The binder covered a largely hydrophobic face of a β-sheet, along with the sheet's exposed edge, on a VOC domain-containing protein from Alphaproteobacteria. All structures and binding outcomes here were computed, not measured.

Target sequence: MPWFEIYVEDMKRARKFYEGLLGVELNLEDMPGGEMEMYLFPGEMSLPRAAGALIKHPMRKPNEQGHLLYFSVPDCATTAEWAAEAGVPVFVEKQSIGEHGFIAIIGDSEGNAVGLHSWV

Starting minibinder, 87 residues: SLNIFDLIRNILENEDLSEEEVKELIRFARELLRQIARDFLGIDDVSGFTPTLTKDGNTITITFEMEDGDEPIPITFTFTFADDDNQ

Backbone model:
């Protein structure tokens, strides 16, 4: 997956959501100048760079990245249920996409649409 | 523009369907359909699929179907909020 960016309104809320959703820890990236805040998603162990970031910037709003991001999870139904219990909408419940596995689509805490993919 | 979360919530909370809100939600669902079709199904053009929206309880369902008796695309959009009496 290439580098991705998710624009957020409230960084504390967004970190709590994504750390819970994915079971990961996001790490602060120091941004000189003070105009934006950035927290990094962990990269693959074999790669020297982060996978992507949560970004709070006064000139960027949620959904400005345009393309739907898919996170690989163990079971997209279980992850979508967690998200629903956290108070966000579910746009597509787990459904088969044939030989490509299963997908679900949810909202996040910031008003973004987020894809989930699983093989089961 | 209207926040998609507020749009869904407005449609669910009102007995009567607003034509403008329904059109906007269908536009959102078609964009999701376009991305799914492109990324997973190898389909670049979803403009020929006819949307149907239904509302039942806390659920809005949007189904895209081909016209003229062709088999519908298998992706159904089900917009649901979980229990929101805590918010």
């Amino acid at each position: 997956m290439p580098w991705f960016e998710i624009y957020v309104e409230d960084m504390k809320r967004a970190r709590k959501f994504y750390e819970g959703l994915l079971g990961v820890e996001l790490n602060l990236e120091d941004m000189p100048g003070g105009e934006m805040e950035m927290y990094l998603f962990p990269g693959e162990m074999s790669l020297p760079r982060a996978a992507g970031a949560l970004i709070k910037h006064p000139m960027r709003k949620p959904n400005e990245q345009g393309h739907l991001l898919y996170f690989s999870v163990p079971d997209c139904a279980t992850t979508a249920e967690w998200a629903a219990e956290a108070g966000v909408p579910v746009f597509v419940e787990k459904q088969s996409i044939g030989e490509h596995g299963f997908i679900a689509i949810i909202g996040d805490s910031e008003g973004n649409a987020v894809g989930l993919h699983s093989w089961v | 523009s209207l926040n998609i979360f507020d749009l869904i919530r407005n449609i669910l909370e009102n007995e009567d369907l607003s034509e403008e809100e329904v059109k906007e939600l269908i536009r959102f669902a078609r964009e999701l359909l376009r991305q799914i079709a492109r990324d997973f199904l190898g389909i670049d053009d979803v403009s020929g699929f006819t949307p149907t929206l239904t509302k039942d309880g806390n659920t809005i369902t949007i189904t895209f179907e081909m016209e003229d008796g062709d088999e519908p695309i298998p992706i159904t959009f089900t917009f649901t909020f979980a229990d929101d009496d805590n918010q």

The binder's third strand ran along that edge, with Thr78 and Thr80 making backbone hydrogen bonds to target Phe91 and Val90. From its first helix, Phe5 lay against target Pro89, Phe91, Gly107, Asp108 and Gly111. Its second helix crossed target Ile103 and Ile105 and placed Phe40 among target Tyr70, Ile97, His100 and His117. Each candidate was compared with the working design, the best one up to that point.

## Candidate 1: Ile36Tyr

Ile36, in the binder's second helix, rested on target Ile103. With tyrosine there, predicted binding strength was far lower than for the working design. The new side chain could not be placed reliably, but a large ring with a polar tip probably did not fit between helix and sheet.

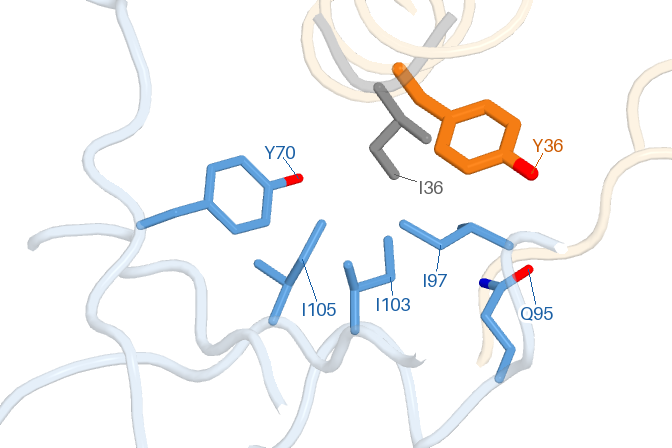
Ile36Tyr, with the old side chain gray, the new one orange, and target Tyr70, Gln95, Ile97, Ile103 and Ile105 blue. Only one of the repeated predictions is pictured each time, with dashes for its possible hydrogen bonds; the text follows the consensus of the predictions, so the two can differ.

## Candidate 2: Ile4Leu

Ile4, in the binder's first helix, only grazed target Phe91 and Gly111. The computed affinity of the leucine variant came out behind that of the working design. Its binding geometry was uncertain, and the contacts did not explain why so mild a change mattered.

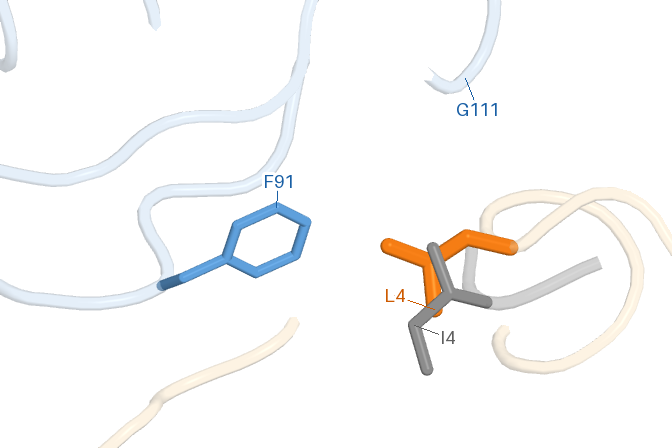
Ile4Leu beside target Phe91 and Gly111.

## Candidate 3: Phe81Val

Phe81, in the loop after the binder's third strand, lay against target Pro89. Once it became valine, the binder was expected to grip the target more loosely. No dependable placement emerged. Aromatic rings stack well on proline, and valine may have been too short to replace that contact.

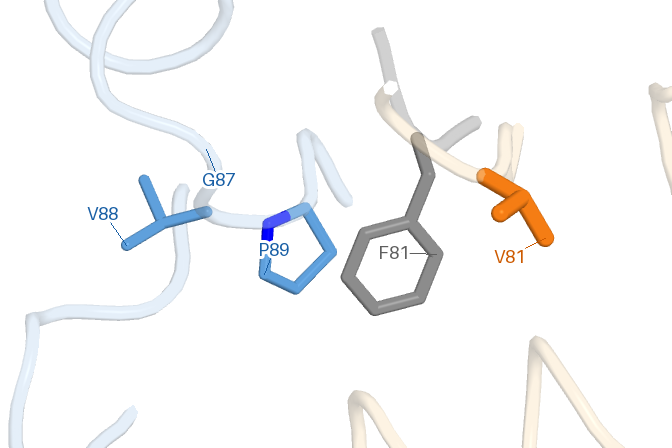
Phe81Val laid onto the earlier design's pose, with target Gly87, Val88 and Pro89.

## Candidate 4: Asp39Glu

Asp39, in the binder's second helix, brushed target His67 and Tyr70. The prediction for Asp39Glu was that binding went down. The modelled complex was too uncertain to interpret, though with the charge unchanged, extra length or flexibility was a plausible cause.

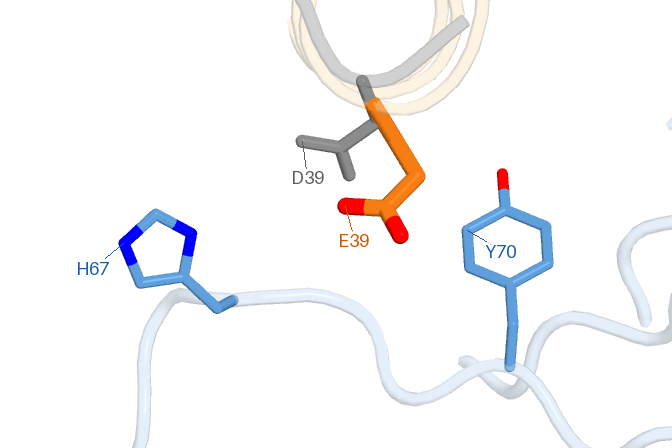
Asp39Glu near target His67 and Tyr70.

## Candidate 5: Leu32Phe

Leu32, also in the binder's second helix, sat on target Ile105. Leu32Phe appeared to impair modelled binding. The ring reached target Phe91 and Ala113 as well as Ile105, and binder Phe81 gained contact with target Phe91 while binder Phe28 lost it. The backbone hydrogen bonds from binder Thr78 and Thr80 also disappeared, suggesting that the added bulk came at the expense of strand pairing.

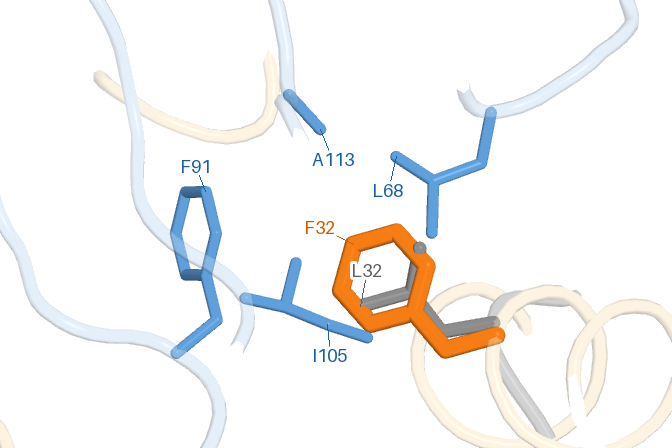
Leu32Phe among target Leu68, Phe91, Ile105 and Ala113.

## Candidate 6: Phe5Tyr

Phe5, in the binder's first helix, touched target Pro89, Phe91, Gly107, Asp108 and Gly111. Phe5Tyr appeared beneficial to predicted binding and became the first mutation carried forward. Tyrosine occupied the same patch and formed a hydrogen bond to the backbone of target Asp108. Glycines let a flat ring approach the main chain closely, and the hydroxyl probably added a polar anchor without spoiling that fit.

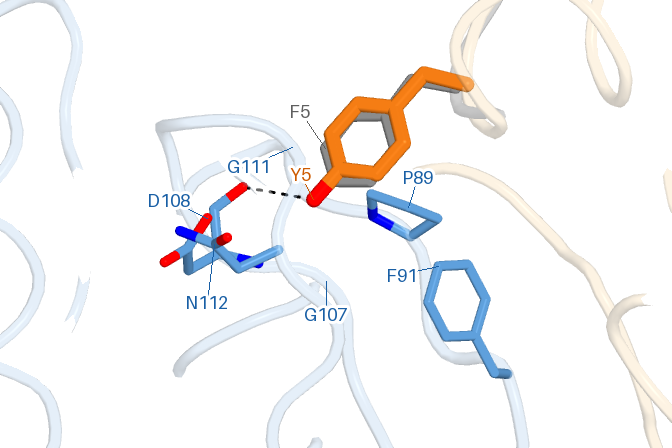
Phe5Tyr with target Pro89, Phe91, Gly107, Asp108, Gly111 and Asn112.

## Candidate 7: Thr80Glu

Thr80, in the binder's third strand, paired through its backbone with target Val90. Computed binding strength for the glutamate variant was far lower than for the working design, and no reliable arrangement was found. Losing threonine, whose β-branching favors strands, may have weakened the pairing. The new charge might also have been repelled by target Glu93.

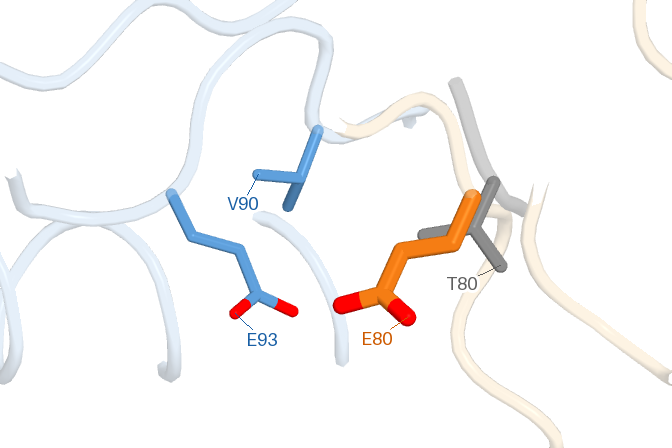
Thr80Glu beside target Val90 and Glu93.

## Candidate 8: Ile36Val

In the working design, binder Ile36 now touched both Ile103 and Ile105 of the target. The valine variant came out behind in predicted affinity. Valine reached only target Ile103, and the binder shifted. Its third strand and the following loop gained contacts with target Phe91 and Val92, but its Tyr5 and Ile8 left Phe91, and Tyr5 also left target Gly107. Isoleucine's extra carbon seemed to help seat the whole binder.

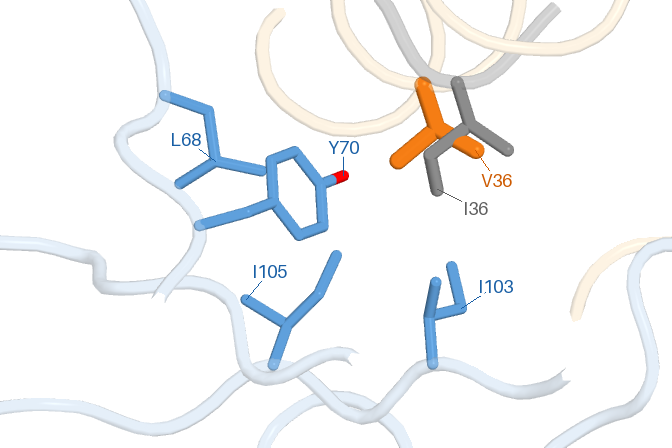
Ile36Val with target Leu68, Tyr70, Ile103 and Ile105.

## Candidate 9: Ile36Tyr alongside Tyr5

Binder Ile36, still bridging target Ile103 and Ile105, was again changed to tyrosine, this time with Tyr5 present. The binder was predicted to grip far more loosely than the working design did. Again the geometry was unresolved. Taken with the valine result, this suggested a hydrophobic space closely matched to isoleucine.

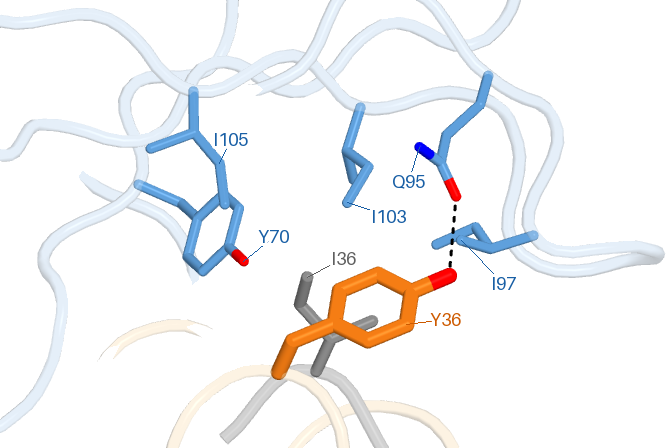
Ile36Tyr among target Tyr70, Gln95, Ile97, Ile103 and Ile105.

## Candidate 10: Thr59Lys

Thr59, in the binder's second strand, had no consistent contact with the target. The computed call for Thr59Lys was that binding went up, and the mutation joined Tyr5 in the working design. Lysine just reached target Glu93. Attraction between the opposite charges was a likely reason, although so light a contact was thin evidence.

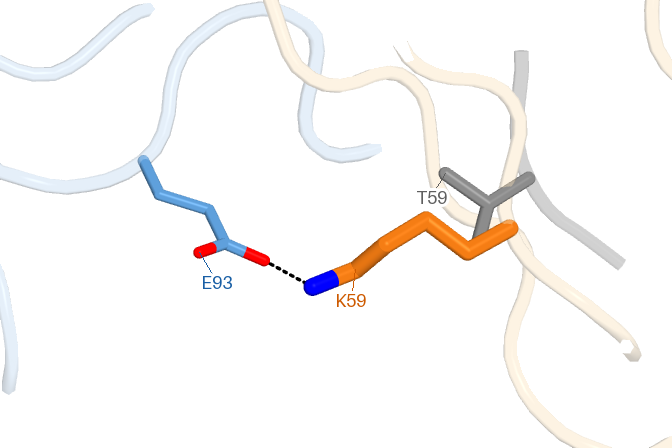
Thr59Lys and target Glu93.

## Candidate 11: Phe40Trp

Phe40, in the binder's second helix, nestled among target Tyr70, Ile97, His100 and Ile103, with its backbone hydrogen-bonded to His100. Phe40Trp appeared to improve modelled binding and was kept. Tryptophan retained those packing partners, added target His117 and hydrogen-bonded to target Tyr70, although the backbone bond was lost. The broader indole, with its NH donor, probably suited a pocket lined with both hydrophobic and polar aromatic side chains.

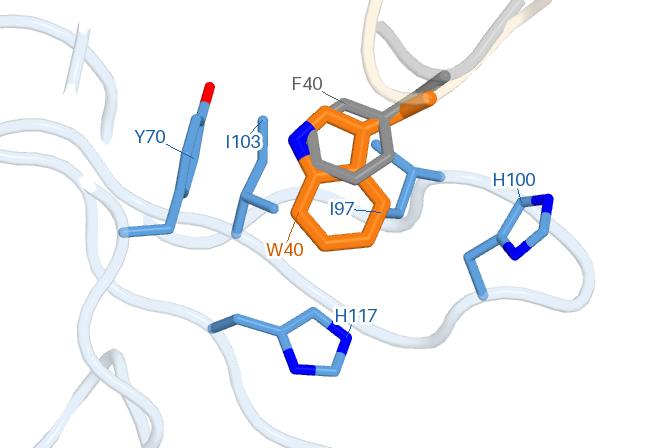
Phe40Trp among target Tyr70, Ile97, His100, Ile103 and His117.

## Candidate 12: Tyr5Lys

Binder Tyr5 now lay on target Pro89, Gly107 and Gly111, still bonded to the backbone of Asp108. Tyr5Lys appeared strongly detrimental to predicted binding. Lysine merely skimmed target Gly87, and the binder moved. Its Gln35, Trp40 and Phe79 gained contacts, but its Thr76, Phe77 and Thr78 lost interactions with target Gln95, Val92 and Phe91, respectively. Removing the ring apparently unsettled the sheet edge as well.

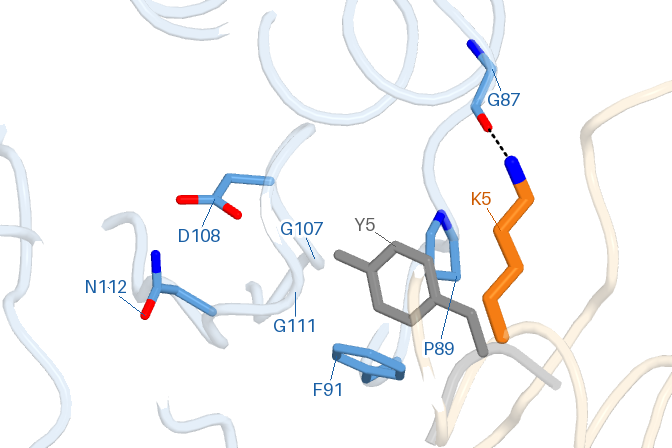
Tyr5Lys with target Gly87, Pro89, Phe91, Gly107, Asp108, Gly111 and Asn112.

## Candidate 13: Phe81Tyr

Phe81, in the binder's terminal loop, covered target Val88 and Pro89. Predicted binding strength with tyrosine seemed lower than for the working design. The ring kept both partners, and binder Tyr5 even gained a hydrogen bond to the backbone of target Asn112, so the contacts did not account for the decline.

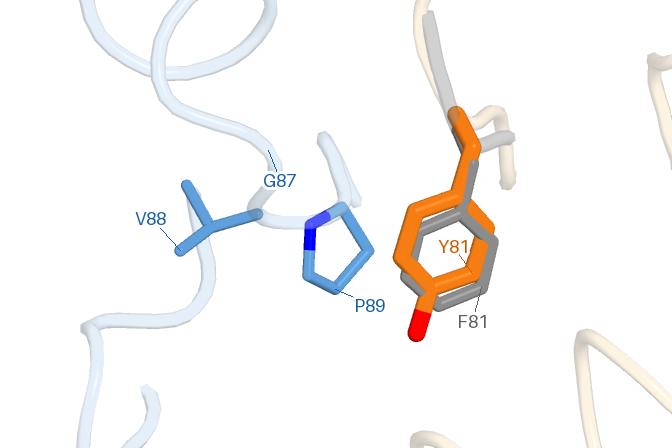
Phe81Tyr beside target Gly87, Val88 and Pro89.

## Candidate 14: Tyr5Leu

This mutation put an aliphatic side chain where binder Tyr5 met target Pro89, Gly107, Asp108 and Gly111. Set against the working design, its modelled affinity came out far behind. Leucine touched only target Pro89. Hydrophobicity alone seemed insufficient, since leucine neither spanned the glycines nor offered a hydrogen bond.

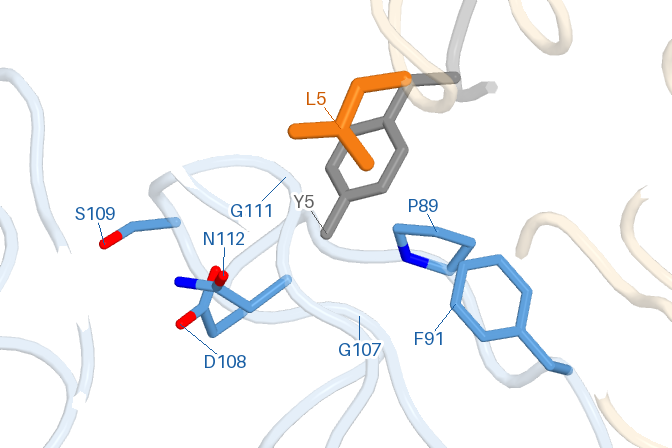
Tyr5Leu with target Pro89, Phe91, Gly107, Asp108, Ser109, Gly111 and Asn112.

## Candidate 15: Phe77Leu

Phe77, in the binder's third strand, leaned on target Val92. With leucine in its place, the binder was expected to hold the target less tightly. That contact survived, and binder Tyr5 gained a hydrogen bond to the backbone of target Asn112. The contacts gave no clear explanation, though the smaller side chain may have filled the space less well.

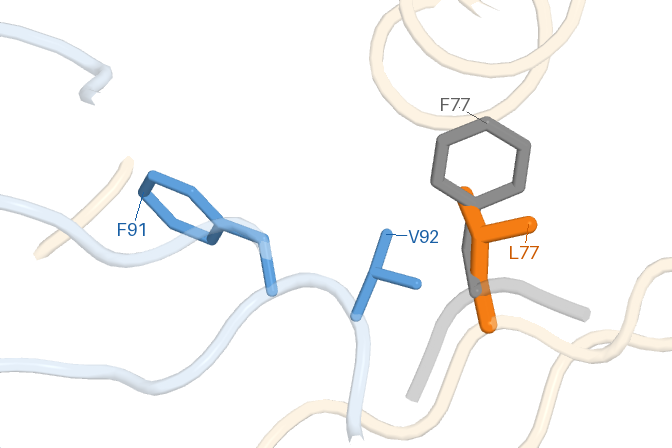
Phe77Leu near target Phe91 and Val92.

## Candidate 16: Tyr5Trp

Here a larger aromatic replaced binder Tyr5 over target Pro89, Gly107, Asp108 and Gly111. The prediction was that binding fell sharply. Tryptophan kept only target Pro89. Binder Ile4, Leu32 and Gln35 picked up contacts, but binder Thr78 lost its backbone bond to target Phe91, and binder Ala82 left target Ala84. The indole was probably too broad to lie where tyrosine had.

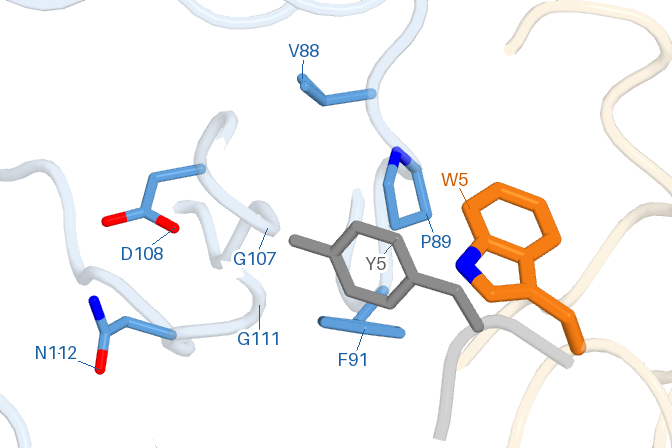
Tyr5Trp with target Val88, Pro89, Phe91, Gly107, Asp108, Gly111 and Asn112.

## Candidate 17: Ile8Tyr

Ile8, a helical turn from Tyr5 in the binder, pressed against target Phe91. Ile8Tyr appeared to impair computed binding severely. The new ring touched target Pro89 as well as Phe91, and binder Trp40 gained a backbone bond to target His100. However, binder Tyr5, Phe81 and Ala82 lost target Gly107, Pro89 and Ala84, respectively, which suggested that the tyrosine crowded its neighbors out.

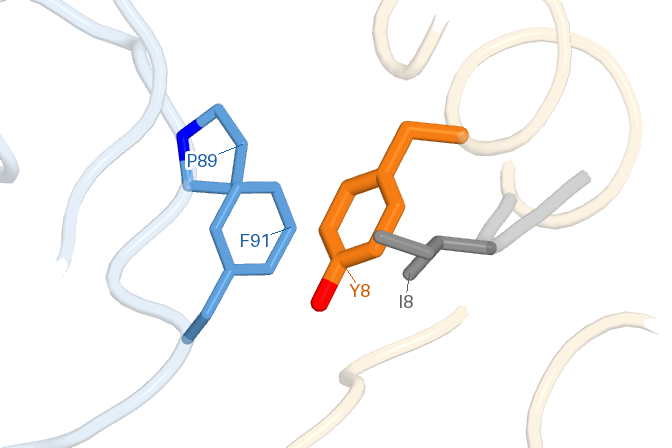
Ile8Tyr beside target Pro89 and Phe91.

## The final design and what the target wanted

The best design was candidate 11, which combined Phe5Tyr, Thr59Lys and Phe40Trp.

Final sequence: SLNIYDLIRNILENEDLSEEEVKELIRFARELLRQIARDWLGIDDVSGFTPTLTKDGNKITITFEMEDGDEPIPITFTFTFADDDNQ

It was predicted to bind far better than the starting design. Its interface was modelled with confidence, and in that final model binder Lys59 formed a salt bridge with target Glu93.

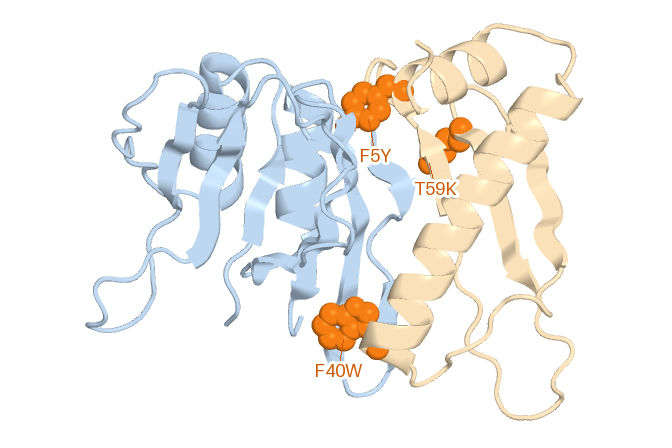
The final complex, with the target pale blue, the binder pale orange, and the side chains from Phe5Tyr, Phe40Trp and Thr59Lys as orange spheres.

The predictions favored aromatic anchors that could also hydrogen-bond, each matched to its site. Tyrosine at binder position 5 suited the target's proline and glycine patch, where phenylalanine did less well and lysine, leucine and tryptophan did far worse. Tryptophan at position 40 suited the pocket around target Tyr70, and at the periphery, lysine at position 59 complemented target Glu93.

Between the anchors, the predictions favored medium-sized aliphatic side chains, with binder Ile8, Leu32 and Ile36 over target Phe91, Ile103 and Ile105. Along the sheet edge they favored intact backbone pairing through binder Thr78 and Thr80, flanked by phenylalanines at 77 and 81. They argued against rings at 8, 32 and 36, smaller residues at 36, 77 and 81, and glutamate at 80. Even the conservative Ile4Leu, Asp39Glu and Phe81Tyr were disfavored, and extra contacts brought no predicted benefit when the Tyr5 anchor or the strand pairing was disturbed.